# Reading a minibinder interface on a Bacteroides DUF5043 protein

The surface this minibinder covers is a stretch of beta strands bordered by loops, on a DUF5043 domain-containing protein from Bacteroides. The strands expose leucine and methionine side chains alongside aspartates and an arginine, so greasy and charged patches lie close together.

Target sequence: MLFCAFYLSAQTYYYTTNKTFTESGYTYQCDVQPSDLVRLYNKENQLTYAKWLFKDTGKEPPMSYNINDVEEDTWTKRKCYSIINEAFSNAEKQRMKGRELGICLYIDSDTGKVIEVDFDFLSTEPFATIPVSVYRKIELELKKNIWFVPTAEGKKMNFLIRMWSQEIGATLTAD

Starting binder, 64 residues: GEREARREIRRLVAELARLAEEGAPNEEVEAVAKQIVDIAQAYPALRKYLFIVFVLVRQYGRRQ

Computed backbone of the complex, before any changes:
């Protein structure tokens, strides 16, 4: 029996096909597209594939719908970057140089709390070599330490979204 | 070269957005997404277009 097959799978790329990760105390799901796009998320998440809708009508806003859905602040973007940058070793950051991890926050439109988190990357990128436990830790840190103040317009929606991508280890430029 | 690749990836992103808005079959969306991914992997300066793909495919995947 080839003993090396199980070692190679466990130590190389984790997110090459649709797969459920049953861990101690949590379950993660990766959905892998033919284009190599990976979406990695807590399997308990309800919003990963949900439509963005007005609460009162159940209707989708138009594609160009642009609102100030949360109050401006000076700290949430910086803290999000810090949480994610600190999750990876220096060696991992070097491997990831020039590549960006996609992050999606789902925000409770009434309370402003981060309630769900998804990650996007390519199955062929160094992000695919990172154990699911690292992504779980990032999820928990974001949910614990990041919050927003919804505006009246934001509260009309069934949830709010914040999406970005970041190169790991990159410092946020002043803006 | 990179200039030609930049023009092509911009065209493909516009096409992907159109397909996503129209609710095109997943196979057609993914074929365009793969072309964008291939170009972005070949040209580091064009990797920035991957985020747009993540956004568009995320919304589209729920329609199928």
């Amino acid at each position: 029996m080839l003993f090396c097959a199980f070692y190679l799978s466990a130590q190389t790329y984790y997110y090459t096909t649709n797969k459920t990760f049953t861990e101690s105390g949590y379950t993660y799901q990766c959905d892998v597209q033919p284009s190599d796009l990976v979406r990695l998320y807590n399997k308990e998440n309800q919003l990963t594939y949900a439509k963005w809708l007005f609460k009162d009508t159940g209707k989708e806003p138009p594609m160009s719908y642009n609102i100030n859905d949360v109050e401006e602040d000076t700290w949430t973007k910086r803290k999000c970057y810090s949480i994610i940058n600190e999750a990876f070793s220096n060696a991992e950051k070097q491997r990831m140089k020039g590549r960006e991890l996609g992050i999606c926050l789902y925000i409770d439109s009434d309370t402003g709390k981060v309630i769900e988190v998804d990650f996007d990357f390519l199955s062929t990128e160094p992000f695919a070599t990172i154990p699911v436990s690292v992504y779980r830790k990032i999820e928990l840190e974001l949910k614990k330490n990041i919050w927003f103040v919804p505006t009246a317009e934001g509260k009309k929606m069934n949830f709010l979204i914040r999406m970005w991508s970041q190169e790991i280890g990159a410092t946020l430029t002043a803006d | 070269g990179e200039r030609e690749a930049r023009r092509e990836i911009r065209r493909l992103v516009a096409e992907l957005a159109r397909l996503a808005e129209e609710g095109a079959p997943n196979e057609e969306v993914e074929a365009v997404a793969k072309q964008i991914v291939d170009i972005a992997q070949a040209y580091p300066a064009l990797r920035k277009y991957l985020f747009i793909v993540f956004v568009l495919v995320r919304q589209y995947g729920r329609r199928q």

The binder initially meets the target through its second and third helices. Each step compares a variant with the parent, meaning the best design so far. None of these binders has been made or assayed, so structures and outcomes alike are computed.

## Step 1: F51M

With F51M, predicted binding drops sharply. The binder's Phe51, on helix 3, rests against the target's strand residues Met163, Trp164 and Ser165. Methionine reaches the same residues, so the contacts alone don't explain the loss. A flat, rigid ring may cover this strand better than a flexible chain.

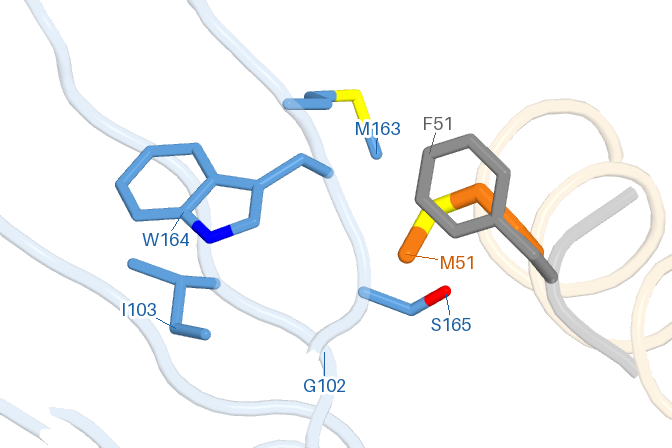
F51M beside target Met163, Trp164 and Ser165, with the old side chain gray, the new one orange and target residues blue. The close-ups each come from a single predicted structure, whose polar contacts are dashed; a bond that most other predictions lack is treated as absent in the text.

## Step 2: R58Q

With R58Q, modelled binding comes out far weaker than the parent's. The binder's Arg58, on helix 3, forms salt bridges with target Asp118 and Asp120 and a hydrogen bond to Tyr106. Glutamine still touches target Arg39 and Met163 but loses this polar network, which apparently outweighs the cost of placing a positive charge near Arg39.

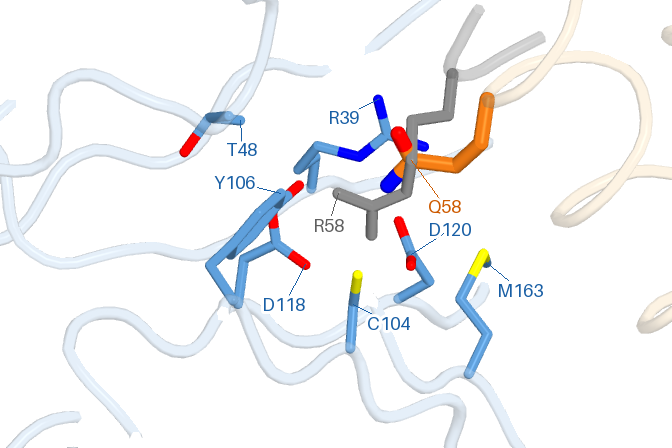
R58Q among target Arg39, Tyr106, Asp118 and Asp120.

## Step 3: F51L

Relative to the parent, F51L is predicted to weaken the association greatly. Leucine stays against target Met163 and Trp164 but no longer reaches Ser165. Taken with the methionine result, this suggests that hydrophobicity is not enough and that the ring's shape matters.

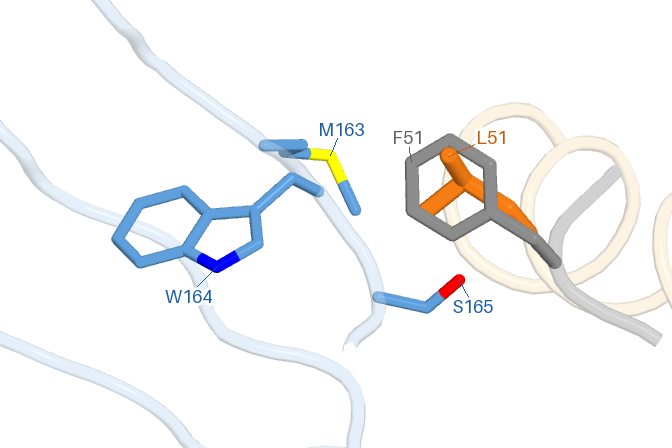
F51L with target Met163, Trp164 and Ser165.

## Step 4: R47K

With R47K, the modelled complex seems much more loosely bound. The binder's Arg47, on helix 3, lies against target Arg99 and hydrogen-bonds to the backbone of Gly98 in the same loop. Lysine keeps the positive charge beside Arg99 but loses the hydrogen bond, probably leaving the repulsion uncompensated.

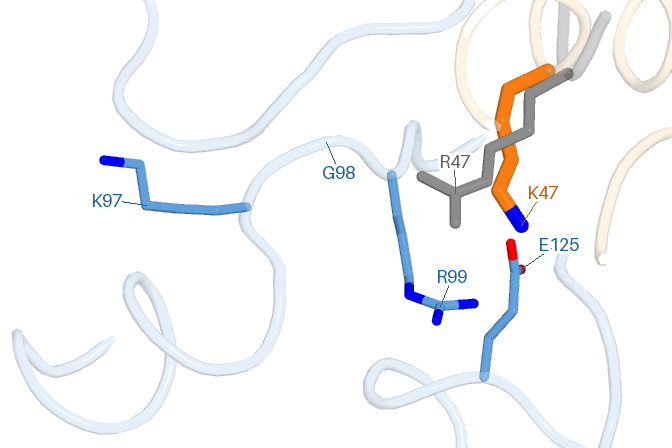
R47K near target Gly98, Arg99 and Glu125.

## Step 5: F54R+R63K

Under F54R+R63K, predicted binding stays about where it is, and the parent is kept. The binder's Phe54, on helix 3, sits against target Leu37, Asp120 and Phe121, of which arginine retains only Asp120. Binder Val53 and Val57 also lose touch with Leu37, while Lys63 gives up Arg63's glancing contact with target Lys51 and Glu60.

The contacts don't explain why these losses are tolerated. A positive charge near Asp120 may compensate, but neither substitution is tested alone.

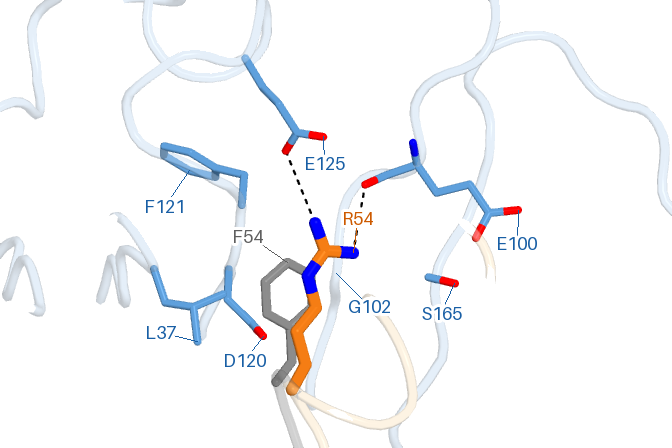
F54R with target Leu37, Asp120 and Phe121.

## Step 6: E30T+R62N

With E30T+R62N, computed binding comes out much weaker than the parent's. The binder's Glu30, on helix 2, touches target Gln33 and Pro34 and hydrogen-bonds to Ser35, whereas the shorter threonine keeps only Pro34. On helix 3, Arg62 leans on target Ala50, but asparagine merely grazes that loop. Either loss of reach could be responsible.

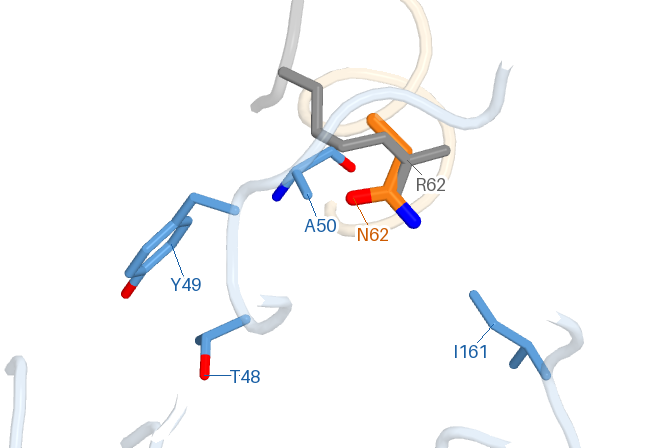
R62N near target Thr48, Tyr49 and Ala50, with the old binder overlaid on the new pose.

## Step 7: R47E

R47E weakens the predicted association relative to the parent. Glutamate loses the hydrogen bond to target Gly98, gains a salt bridge with Arg99 and a hydrogen bond to the backbone of Glu100, and sits near the like-charged Glu125. The new bonds may be why it costs less than lysine, while the acidic neighbor may help keep it below arginine.

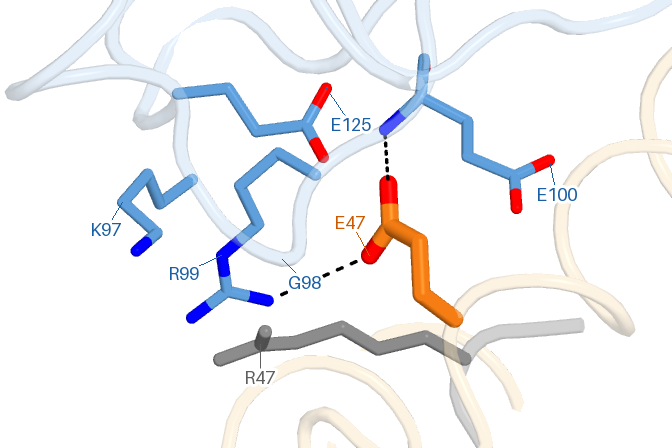
R47E among target Gly98, Arg99, Glu100 and Glu125.

## Step 8: R58S

With R58S, the complex looks far more loosely bound in the prediction. Serine hydrogen-bonds to target Arg39 but cannot reach Tyr106, Asp118 or Asp120. As with glutamine, losing arginine's polar network is the likely cause.

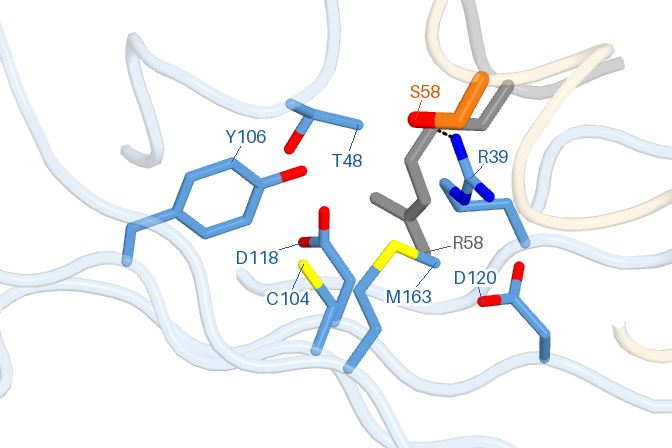
R58S with target Arg39, Tyr106, Asp118 and Asp120.

## Step 9: K34Y

Predicted binding falls steeply with K34Y. The binder's Lys34, on helix 2, lies against target Ser35. The variant cannot be placed reliably on the target, so its contacts are uncertain. A bulky ring may fit poorly beside this loop, but that is conjecture.

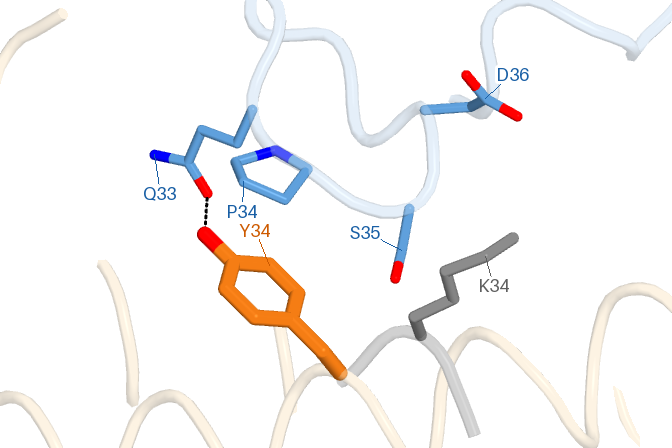
K34Y near target Pro34, Ser35 and Asp36.

## Step 10: A33M+R62L

With A33M+R62L, modelled binding ends up far below the parent's. On helix 2, Ala33 only brushes target Ser35, and the larger methionine still just skims Gln33, Ser35 and Leu37. Leu62 loses arginine's hold on target Ala50, although binder Arg63 picks up target Tyr49. Arg62 is also replaced in step 6, which hints that it matters, but neither step isolates it.

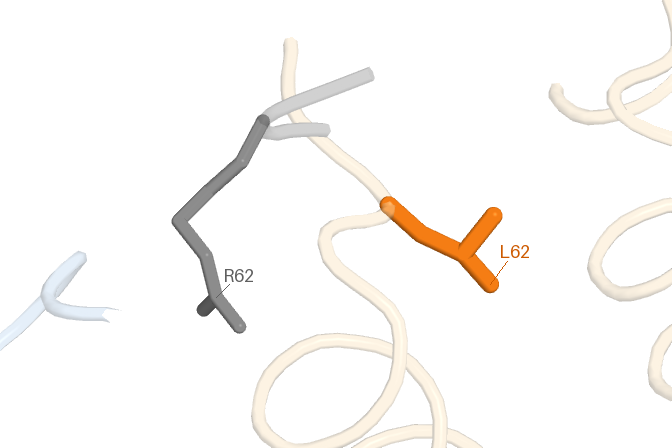
R62L with the old binder overlaid on the new pose and no target residue near enough to draw.

## Step 11: E30Q

Relative to the parent, E30Q is predicted to strengthen the association, and this variant becomes the new parent. Glutamine stays against target Gln33 and Pro34 and still hydrogen-bonds to Ser35, though no longer to its backbone. Nearby, binder Asn26 gains a hydrogen bond to target Gln33, and binder Lys34 a salt bridge with target Asp36. Keeping glutamate's length without its charge plausibly suits a segment that carries an aspartate.

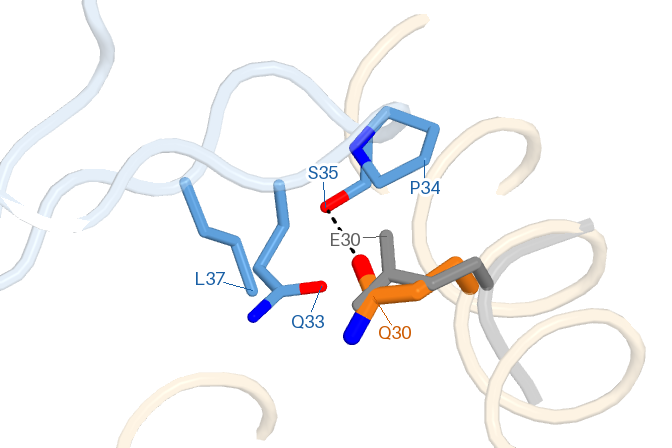
E30Q beside target Gln33, Pro34 and Ser35.

## Step 12: V37I+I52D

With V37I+I52D, the modelled complex seems more tightly bound, and both substitutions carry forward. On helix 2, Ile37 keeps valine's contact with target Leu122 and extends to Ser35. Position 52, on helix 3, has no consistent target contact before or after.

Elsewhere, binder Gln41 gains a hydrogen bond to target Glu125, and binder Arg47 forms salt bridges with target Glu100 and Glu125, while binder Val53 leaves target Leu37. Fuller packing by isoleucine is an appealing explanation, but the credit belongs to the pair.

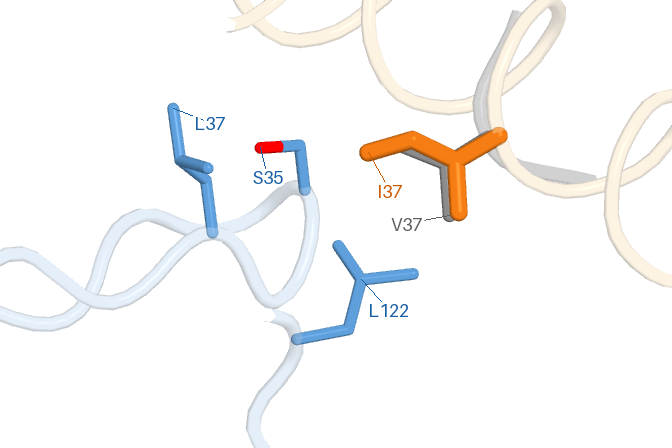
V37I with target Ser35, Leu37 and Leu122.

## Step 13: K34H

With K34H, predicted binding goes down. Histidine still touches target Ser35 but loses the salt bridge with Asp36. Binder Gln41 and Arg47 also let go of target Glu125 and Glu100, respectively. Since tyrosine fares poorly too, a flexible, positive chain seems to suit this spot better than a ring.

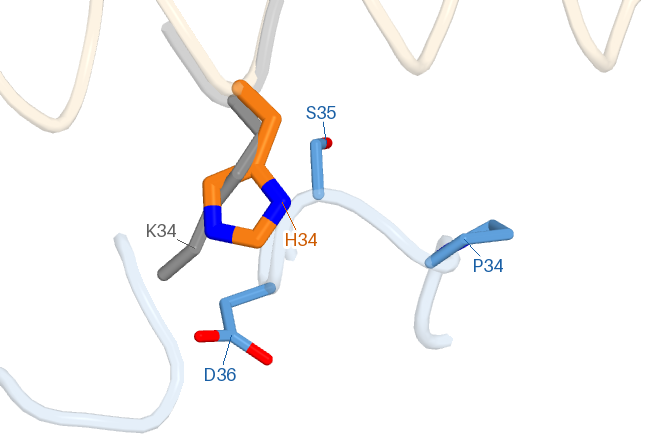
K34H beside target Pro34, Ser35 and Asp36.

## Step 14: F54D

With F54D, computed binding comes out far weaker than the parent's. Aspartate forms a salt bridge with target Arg39, but it abandons the ring's packing against Leu37, Gly102 and Phe121 and puts a negative charge beside Asp120. Binder Gln41 also loses its hydrogen bonds to the target. Arginine sheds packing in step 5 without a similar penalty, so charge repulsion is a plausible part of the difference.

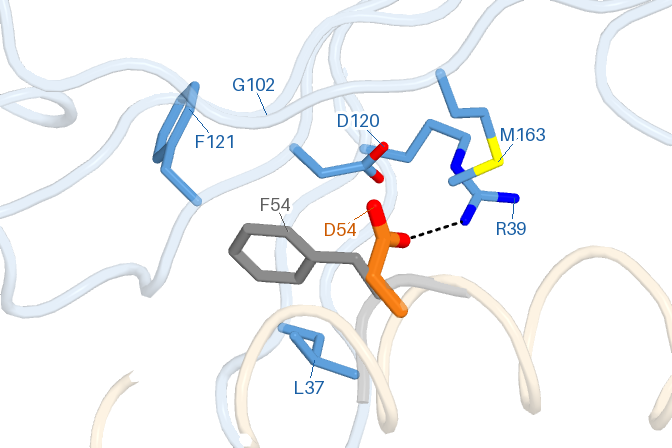
F54D among target Leu37, Arg39, Asp120 and Phe121.

## Step 15: G61D

G61D strengthens the predicted association and joins the parent. The binder's Gly61, late in helix 3, hardly reaches target Tyr49. Aspartate settles against that tyrosine and forms a salt bridge with target Arg39. It probably helps by pairing with Arg39 while leaving the binder's Phe54 in place, and it may offset the repulsion between Arg39 and binder Arg58.

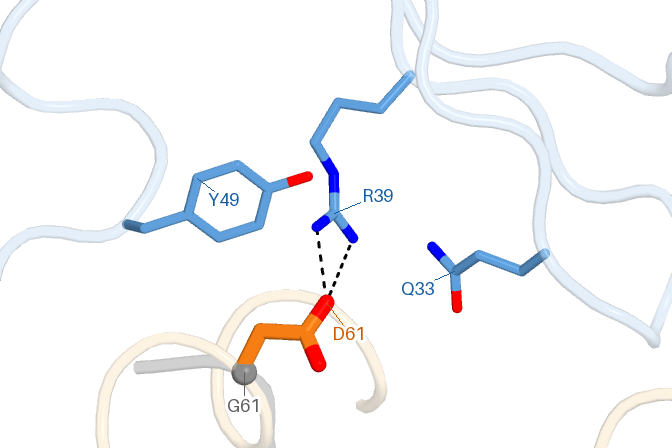
G61D with target Gln33, Arg39 and Tyr49.

## Step 16: Q64R

With Q64R, the modelled complex seems about as tightly bound, so the parent stays. At the binder's C-terminus, glutamine and arginine alike only brush target Lys51, which likely leaves little to gain or lose.

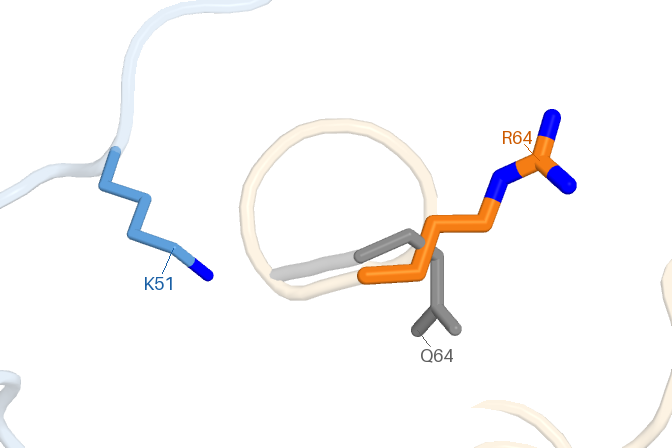
Q64R near target Lys51.

## Step 17: Q30E+D61R

Under Q30E+D61R, predicted binding drops a long way. Glu30 keeps a hydrogen bond to target Ser35 but loses those to Gln33 and the Ser35 backbone, along with the Pro34 contact. The salt bridge from binder Lys34 to target Asp36 also disappears. Arg61 still touches target Tyr49 and hydrogen-bonds to Gln33, but cannot form a salt bridge with Arg39. Each substitution removes a residue favored in an earlier step, so both probably contribute.

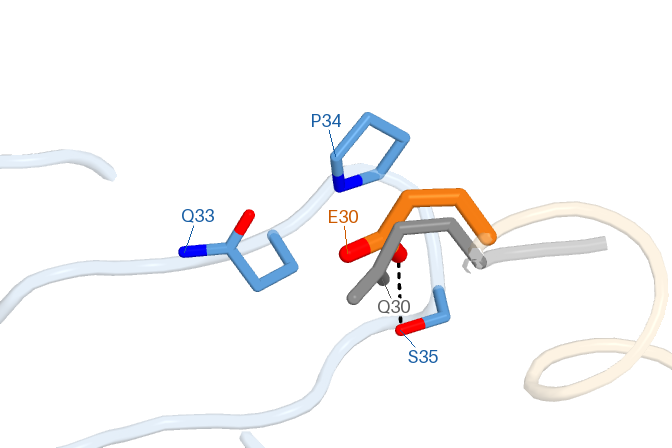
Q30E beside target Gln33, Pro34 and Ser35.

## The best design in the series

The top-ranked variant is the one from step 15, carrying E30Q+V37I+I52D+G61D. It is predicted to bind far better than the starting design, and its interface is modelled with confidence.

Final sequence: GEREARREIRRLVAELARLAEEGAPNEEVQAVAKQIIDIAQAYPALRKYLFDVFVLVRQYDRRQ

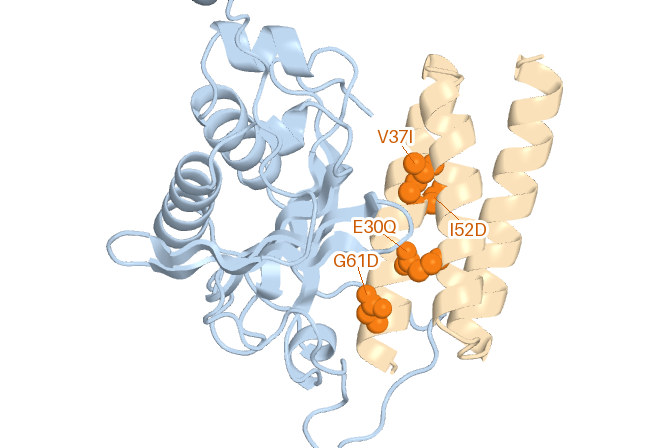
The whole final complex, with the target pale blue, the binder pale orange and side chains that differ from the start as orange spheres.

## What this target wants from a binder

On binder helix 3, the predictions favor an aromatic Phe51 over the target's Met163 to Ser165 strand, Arg58 reaching target Asp118 and Asp120, and Arg47 engaging the target's Gly98 backbone and nearby glutamates. They also favor an aspartate at position 61 facing target Arg39. Binder Phe54 supplies packing, though arginine is tolerated there alongside R63K.

On helix 2, they favor a neutral, hydrogen-bonding Gln30 beside target Ser35 and a positive Lys34 beside target Asp36. Binder Ile37 covers target Leu122 together with binder Gln41 and Leu50, although the support for isoleucine comes only in combination with I52D.

The predictions argue against shorter, neutral residues at binder position 58, rings at 34, and negative charge at 30, 47 or 54. Even conservative substitutions deserve caution, since lysine for Arg47 and leucine or methionine for Phe51 all carry large predicted costs.